# Designing a minibinder against a Staphylococcus TauD/TfdA family dioxygenase

The target is a TauD/TfdA family dioxygenase from Staphylococcus, or possibly one domain of it, and the binder is a 63-residue miniprotein.

Target sequence: MENSGSDVFFSYHVEDAIHPYKPDYLALYCLKSDHEKVAITETASISEAIKNLNASTLNILRNPMYELHPSASFNSSHLSRKVSVIGGSQKQPKLLIYETLMQGIEDEAEKTLNELKEILSKVSNGVQLNPGELIILDNNKVAHARSAFKTRYDGEDRWLQRMFSINDLKGLENYMKGDENIFIPLVDILKEK

Starting binder sequence: HIEVTVVEIDVYHVSNEELEDGFDEIEDVVKRVLKEDGTDDLTIYAMETINGDGKTRRRRRRR

A model of the two together, with the target as the first chain:
Amino acid sequence: MENSGSDVFFSYHVEDAIHPYKPDYLALYCLKSDHEKVAITETASISEAIKNLNASTLNILRNPMYELHPSASFNSSHLSRKVSVIGGSQKQPKLLIYETLMQGIEDEAEKTLNELKEILSKVSNGVQLNPGELIILDNNKVAHARSAFKTRYDGEDRWLQRMFSINDLKGLENYMKGDENIFIPLVDILKEK
Amino acid sequence: HIEVTVVEIDVYHVSNEELEDGFDEIEDVVKRVLKEDGTDDLTIYAMETINGDGKTRRRRRRR
Repeated sequence: MENSGSDVFFSYHVEDAIHPYKPDYLALYCLKSDHEKVAITETASISEAIKNLNASTLNILRNPMYELHPSASFNSSHLSRKVSVIGGSQKQPKLLIYETLMQGIEDEAEKTLNELKEILSKVSNGVQLNPGELIILDNNKVAHARSAFKTRYDGEDRWLQRMFSINDLKGLENYMKGDENIFIPLVDILKEK
Repeated sequence: HIEVTVVEIDVYHVSNEELEDGFDEIEDVVKRVLKEDGTDDLTIYAMETINGDGKTRRRRRRR
């Protein structure tokens, strides 16, 4: 998972989106806030977003009409995946998005993606994390973003701890040894497809 | 069902040893909050520290 630089808005995404076994929950614990206390963690629920989209757009978003790329810092375009943006049931929708690493495979799909991006920003809630605060996100239902802030590089900059969790190990059991939690390389998983 | 929640924890990290101990406490809080919300069988499989310039140090933990 790539981190965005501090001086630009880190647009909406789910954590580790390219990975077939992405975490079910993301937790962020704040050790230090940014100096000016302007960094906002934004969260946008797919359940709220779909209330603002018409049925035609929602149907397209459920089809595998979108290309999702691995981190831009690696030259790994051959590992890109064709995906749907909305999954799950009608009552329990799920979201797979990474705004800067994803596009529609044709104009109609790209248009629906842009509609969703606009709605995510409109339904978003912001929270400024203070030292000692922990935010927990359902990574299947909530996209998150982070507003721009300044880094001074003085040993007192923004400092977080990030945790990933998964609720079901069935898909991971072939890649695990004993009781260890092992980060599974994306290359090994995609080669088996 | 929790989609987003914020919790306060009285755990601060000032050294590498305290950082590792703090991870265990935060993990316990995450598991407790989600279990109280009805989510059991969580596995923590990655923990990372994120510094101000966005650099990450990934740690794998044995569970």

The site consists mainly of strands. The binder's first strand pairs with the target's backbone between Gly132 and Asp138, and its second with the stretch from Arg158 to Ile166. A binder helix covers nearby side chains, and the arginine-rich tail reaches the target loop around Phe183.

All structures and effects on binding described here are computed, with nothing measured in the laboratory. Each candidate is made from the best design so far and compared with it. Edited residues always belong to the binder, and the residues they contact to the target.

## 1. Positions 8, 46 and 47

Changing glutamate 8 to arginine, alanine 46 to tyrosine and methionine 47 to glutamine ranks far worse. Originally, Glu8 sits near the target's like-charged Glu133, while Ala46 and Met47, in the second strand, rest on Phe164 and Met163. The candidate has no reliable modelled pose, so the cause cannot be traced. The starting design stays.

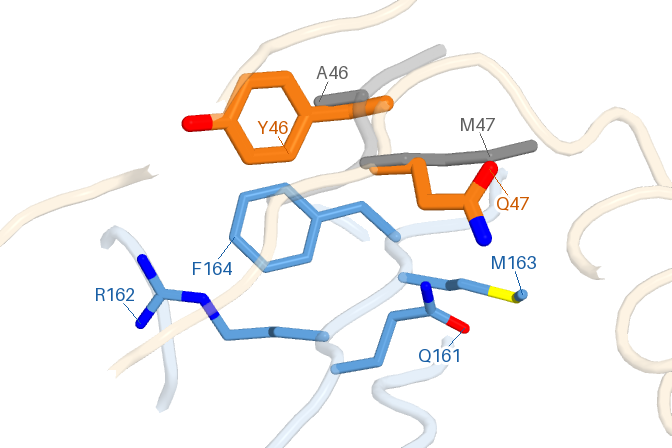
Alanine 46 to tyrosine and methionine 47 to glutamine near Met163 and Phe164, with old side chains gray, new ones orange and target residues blue. The close-ups each come from a single predicted structure, whose polar contacts are dashed; the text goes by what most predictions agree on, which may be fewer bonds.

## 2. Positions 1, 46 and 52

Histidine 1 to glycine, alanine 46 to tyrosine and glycine 52 to proline together leave the ranking about the same. Position 1 has no stable partner either way. Tyr46 keeps its backbone pairing with the target's Phe164 and also reaches Phe183. Pro52 gives up loop hydrogen bonds to Thr151 and Arg158 and leans on Asp157. Gains and losses may cancel, and the edits are not kept.

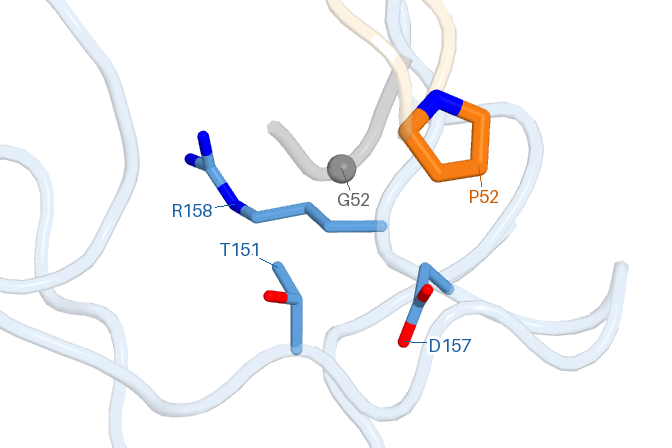
Glycine 52 to proline, with the target's Thr151, Asp157 and Arg158.

## 3. Positions 3 and 63

With glutamate 3 to lysine and arginine 63 to glutamine, predicted binding is weaker. Glu3, just before the first strand, hydrogen-bonds to the target's Ser45 and Asp138 and lies against Lys141 and Val142. Lys3 holds none of these, and the binder shifts. Position 63 has no lasting contact before or after, so a positive charge beside Lys141 is the likelier problem. Both edits are dropped.

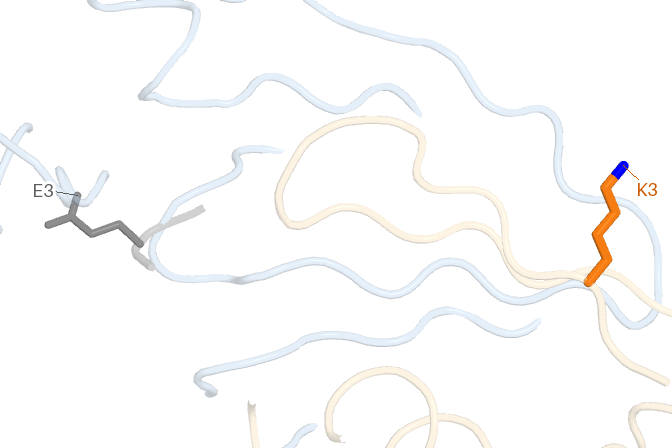
Glutamate 3 to lysine, with the old binder laid onto the new pose and no target residue near enough to draw.

## 4. Positions 51 and 60

Asparagine 51 to glutamate with arginine 60 to asparagine is predicted to be harmless but no improvement. In the loop after the second strand, Glu51 replaces a hydrogen bond to the target's Trp159 with packing. In the tail, Asn60 loses arginine's hold on Ile182 and Phe183 and only grazes Asn181. Neither original side chain seems essential, though the starting design remains the best design so far.

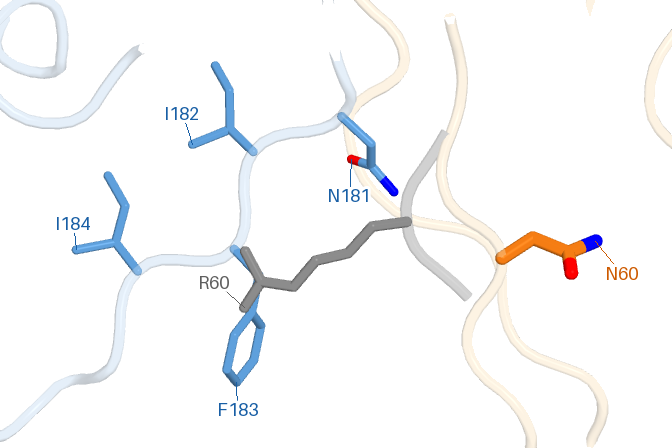
Arginine 60 to asparagine beside the target's Asn181, Ile182 and Phe183.

## 5. Positions 52, 53 and 54

The candidate with glycine 52 to proline, aspartate 53 to serine and glycine 54 to arginine ranks better. Pro52 again sacrifices glycine's hydrogen bonds, but now nestles against the target's Thr151, Tyr153 and Asp157. Ser53 has less contact with Tyr153 than aspartate has, and position 54 still lacks a steady partner. Proline may stiffen the loop while supplying a ring to pack. Since candidate 2 also has it and gains nothing, the credit belongs to the combination. All three edits carry forward.

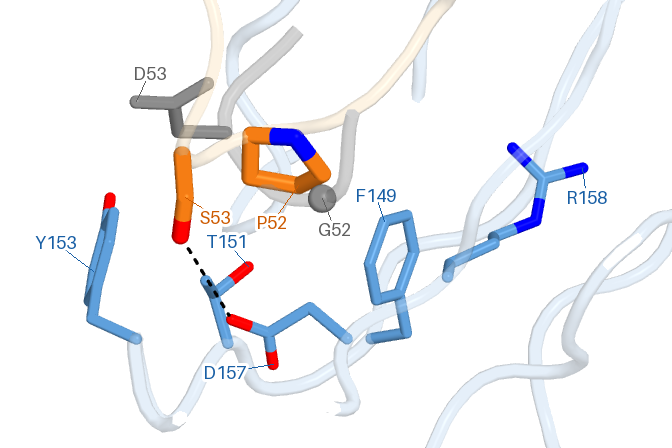
Glycine 52 to proline and aspartate 53 to serine near the target's Thr151, Tyr153 and Asp157.

## 6. Positions 45 and 50

Tyrosine 45 to phenylalanine plus isoleucine 50 to threonine is strongly disfavored by the calculation. Both lie in the second strand. Phe45 keeps tyrosine's contacts with the target's Pro23 and Phe164 through Ile166, and adds Phe183. Thr50 retains backbone pairing with Leu160 but no longer packs against it or Arg162. A smaller, polar side chain may cover this patch poorly, although the missing tyrosine hydroxyl could also matter. Neither edit is kept.

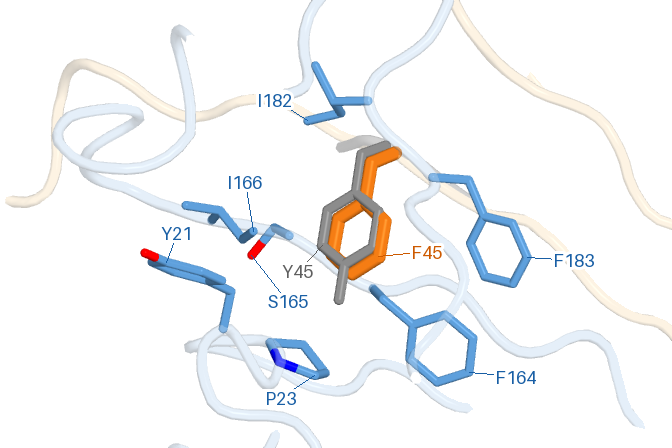
Tyrosine 45 to phenylalanine among the target's Pro23, Phe164, Ile166 and Phe183.

## 7. Positions 9 and 60

With isoleucine 9 to valine and arginine 60 to tyrosine, the binder is predicted to bind more tightly. Val9, in the first strand, preserves packing on the target's Tyr29 and Leu134 and backbone pairing with Gly132. Arg60 has by now settled against Asn181, whereas Tyr60 lies on Phe183. Contact between aromatic rings is a plausible source of the gain, but the edits are not separated here. This becomes the best design so far.

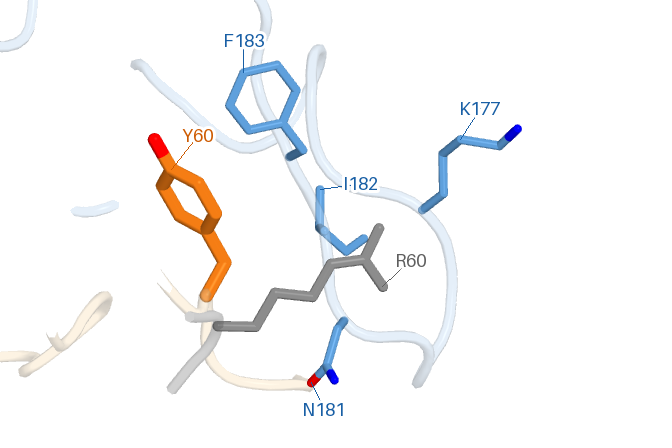
Arginine 60 to tyrosine near the target's Asn181, Ile182 and Phe183.

## 8. Positions 34, 45 and 59

Leucine 34 to phenylalanine, tyrosine 45 to phenylalanine and arginine 59 to tyrosine make a candidate that ranks worse. Phe34, in the second helix, touches the target's Tyr25 and Ile136 just as leucine does. Phe45 again adds Phe183, and position 59 stays free. These contacts do not explain the decline. Phe45 has now appeared in two poorer candidates, though never alone. The edits are discarded.

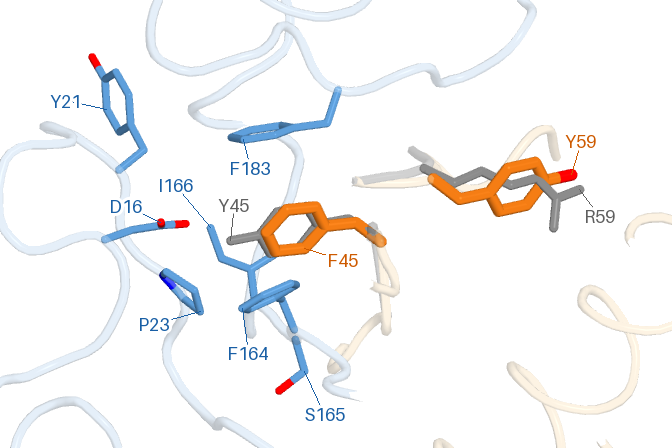
Tyrosine 45 to phenylalanine and arginine 59 to tyrosine, with target residues including Asp16, Pro23, Phe164 and Phe183.

## 9. Positions 54, 58 and 63

Replacing three arginines (arginine 54 to tyrosine, arginine 58 to glutamate and arginine 63 to tyrosine) is predicted to be harmful. In the best design so far, Arg54 touches the target's Trp159 and Arg63 touches Met176, and neither tyrosine finds a partner. Arg58 forms a salt bridge with Asp16 and rests on Phe164, while Glu58 merely brushes Asn181. Reversing the charge near Asp16 probably contributes. The arginines stay.

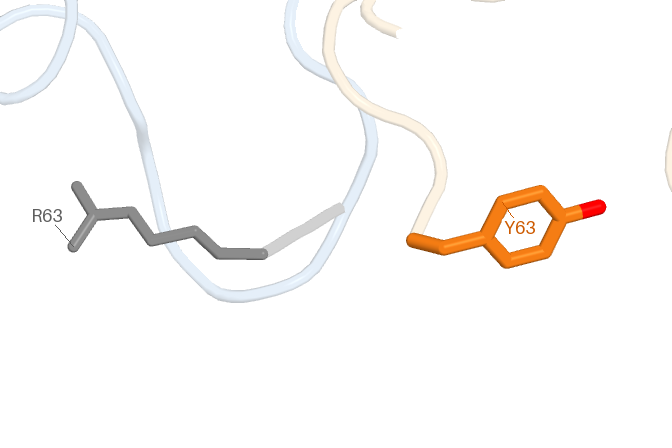
Arginine 63 to tyrosine, with the old binder laid onto the new pose and no target residue within drawing range.

## 10. Positions 2, 26 and 60

The calculation disfavors isoleucine 2 to leucine, isoleucine 26 to valine and tyrosine 60 to isoleucine taken together. Position 2 only skims the target with either side chain. Val26, in the second helix, keeps isoleucine's contacts with the target's Tyr29, Leu134 and Met163. The clearest change is that Ile60 sits on Asn181 instead of Phe183, which suggests that the lost ring matters. The candidate is set aside.

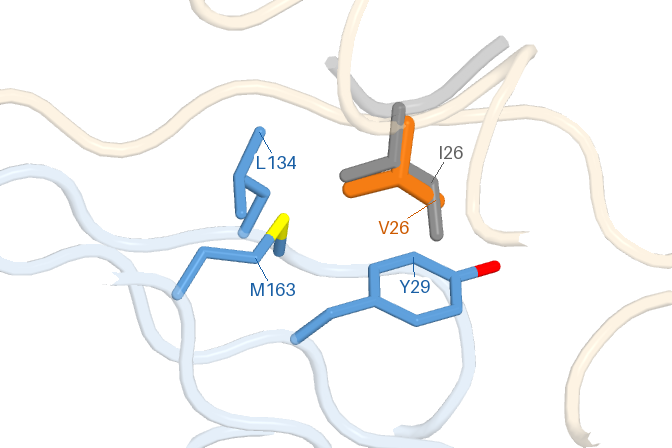
Isoleucine 26 to valine facing the target's Tyr29, Leu134 and Met163.

## 11. Positions 22 and 26

Glycine 22 to isoleucine with isoleucine 26 to valine ranks about level with the best design so far. Ile22, in the loop between the helices, adds hydrophobic contact with the target's Tyr29 and Leu31 where glycine has none. Val26 keeps the same partners. The extra packing brings no net gain, perhaps because the loop loses glycine's flexibility. Neither edit is adopted.

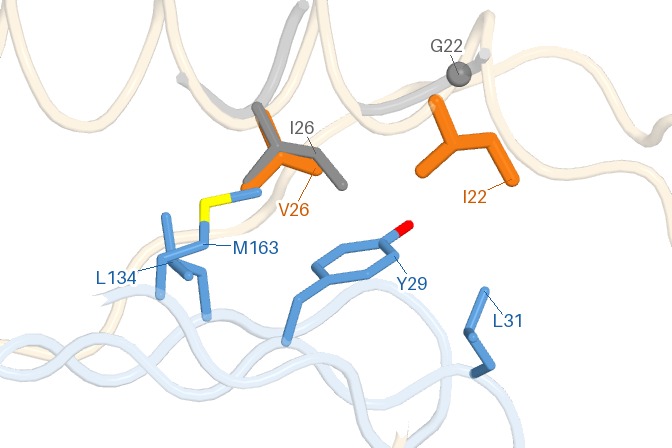
Glycine 22 to isoleucine and isoleucine 26 to valine beside the target's Tyr29, Leu31, Leu134 and Met163.

## 12. Positions 5, 46 and 58

Predicted binding is much weaker after threonine 5 to tyrosine, alanine 46 to leucine and arginine 58 to isoleucine. The bulkier strand residues keep their pairing and packing, Tyr5 with the target's Ile136 and Leu46 with Phe164. Ile58 loses both the Asp16 salt bridge and the Phe164 contact. As in candidate 9, removing Arg58 is a likely cost, though the added bulk may share the blame. Nothing carries forward.

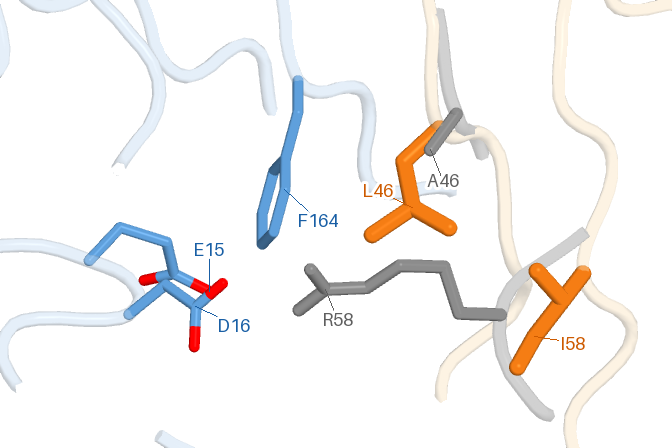
Alanine 46 to leucine and arginine 58 to isoleucine near the target's Glu15, Asp16 and Phe164.

## 13. Positions 42 and 44

Leucine 42 to threonine and isoleucine 44 to histidine rank far worse as a pair. Early in the second strand, Leu42 lies on the target's Ser165 and Ile44 on Met163. Thr42 touches Tyr25 instead, and His44 scarcely reaches Phe164 and Ser165. The binder's helix also loses contacts with Leu134 and Ile136, suggesting that polar side chains loosen a shared hydrophobic core. Both edits are dropped.

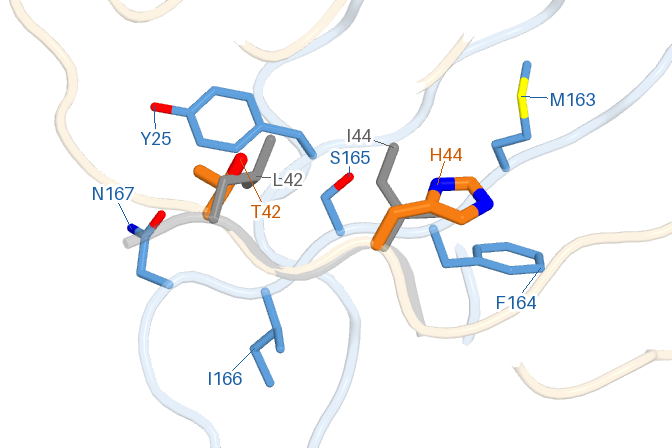
Leucine 42 to threonine and isoleucine 44 to histidine, with the target's Tyr25, Met163, Phe164 and Ser165.

## 14. Positions 8 and 48

Glutamate 8 to aspartate combined with glutamate 48 to arginine is predicted to be very harmful. Glu48, in the second strand, pairs with the target's Arg162 through both backbone and salt bridge. An arginine there would put positive charges side by side, whereas Asp8 keeps the existing charge near Glu133. That points to position 48, but the model finds no dependable pose to confirm it. The best design so far stands.

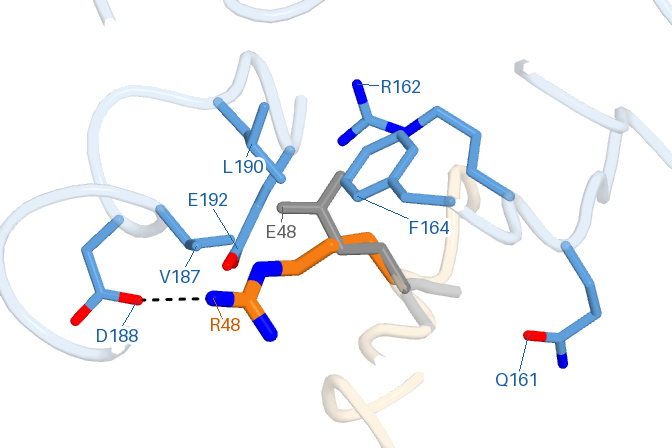
Glutamate 48 to arginine near the target's Arg162 and Phe164.

## 15. Positions 6 and 63

With valine 6 to tyrosine and arginine 63 to lysine, the binder is predicted to bind far more weakly. Val6, in the first strand, fits against the target's Val127 and Ile135. Tyr6 contacts Ile136 instead, the pose shifts, and the binder's Glu3 loses Asp138, Lys141 and Val142. The large ring probably displaces the strand. Lys63 also loses the tail's contact with Met176. Neither edit is retained.

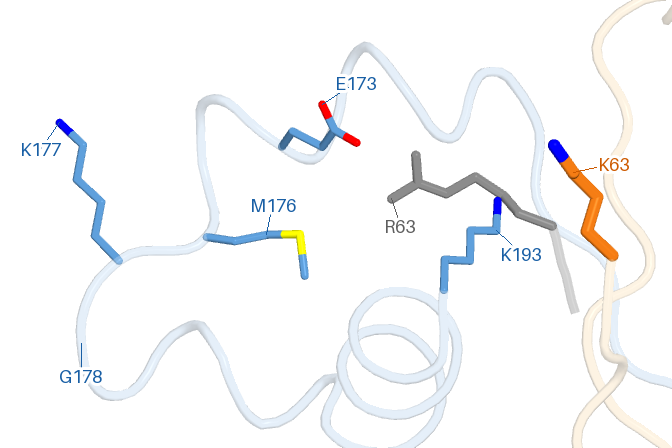
Arginine 63 to lysine near the target's Met176, Lys177 and Gly178.

## 16. Positions 2 and 26

Isoleucine 2 to leucine with isoleucine 26 to valine is favored by the calculation, and both carry forward. Leu2 remains marginal, and Val26 still meets the target's Tyr29, Leu134 and Met163. Nearby, the binder's Phe23 gains Tyr29 and Leu31, and its Leu19 gives up Leu31 but gains a backbone hydrogen bond to Gln161. The pair may let this region settle differently. Candidate 10 differs only in having isoleucine at position 60, so its poorer ranking isolates the advantage of Tyr60.

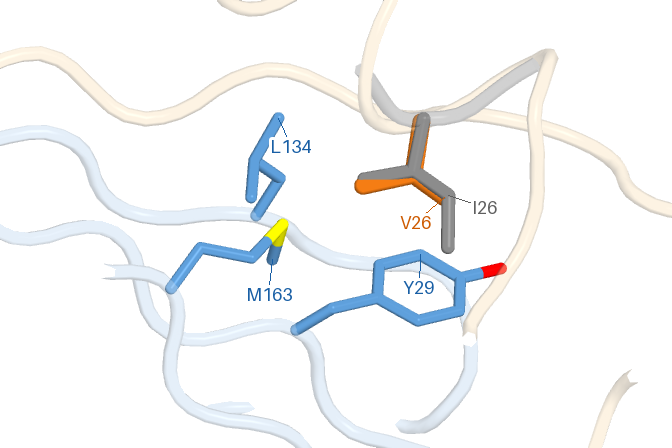
Isoleucine 26 to valine against the target's Tyr29, Leu134 and Met163.

## 17. Positions 18 and 46

Glutamate 18 to alanine with alanine 46 to tyrosine ranks far worse. Ala18, in the first helix, loses a backbone hydrogen bond to the target's Gln161. Tyr46 keeps Phe164 and adds Phe183, while the binder's first strand loses contacts with Ile136 and Val142. Tyr46 is tolerated in candidate 2, so the harm may stem from Ala18 or from the ring fitting this later design poorly. The edits are not kept.

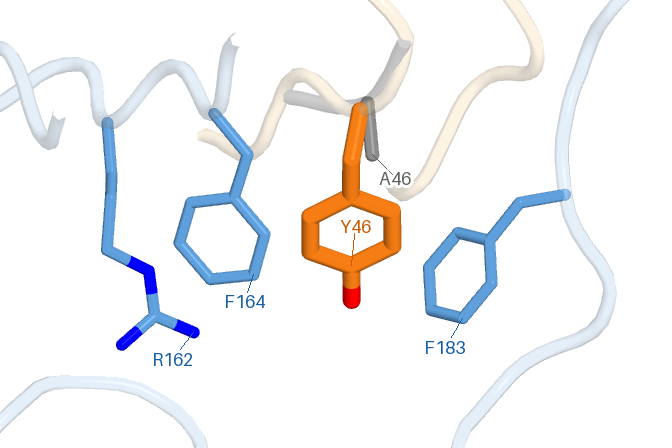
Alanine 46 to tyrosine among the target's Arg162, Phe164 and Phe183.

## The resulting design

Candidate 16 is the best overall, ranking far better than the start, with a confidently predicted interface. It carries Leu2, Val9, Val26, Pro52, Ser53, Arg54 and Tyr60.

Final binder sequence: HLEVTVVEVDVYHVSNEELEDGFDEVEDVVKRVLKEDGTDDLTIYAMETINPSRKTRRRYRRR

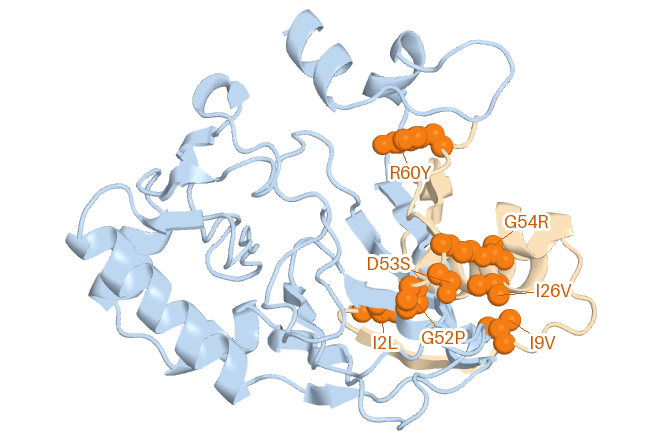
The whole final complex, with the target pale blue, the binder pale orange and the side chains that differ from the start as orange spheres.

## What this target wants

The predictions favor two binder strands paired with the target's backbone, with hydrophobic side chains sealing the interface. That means a compact valine at position 6, and Leu42, Ile44 and Ile50 along the second strand, where Tyr45 and Ala46 are safest left alone. Valine suffices at positions 9 and 26, facing the target's Tyr29 and Leu134.

The favored charges complement the target: binder Glu3 by Lys141, Glu48 against Arg162, and Arg58 against Asp16. In the loops, the calculation prefers Pro52 together with Ser53 and Arg54, and a tyrosine at position 60 to meet the target's Phe183. Only that tyrosine is supported by a single-residue comparison, and the other preferences are inferred from combined edits.

The predictions argue against reversing those charges, putting a large ring at position 6, or making the second strand's hydrophobic positions polar. Extra contacts from a larger side chain are no guarantee of stronger predicted binding.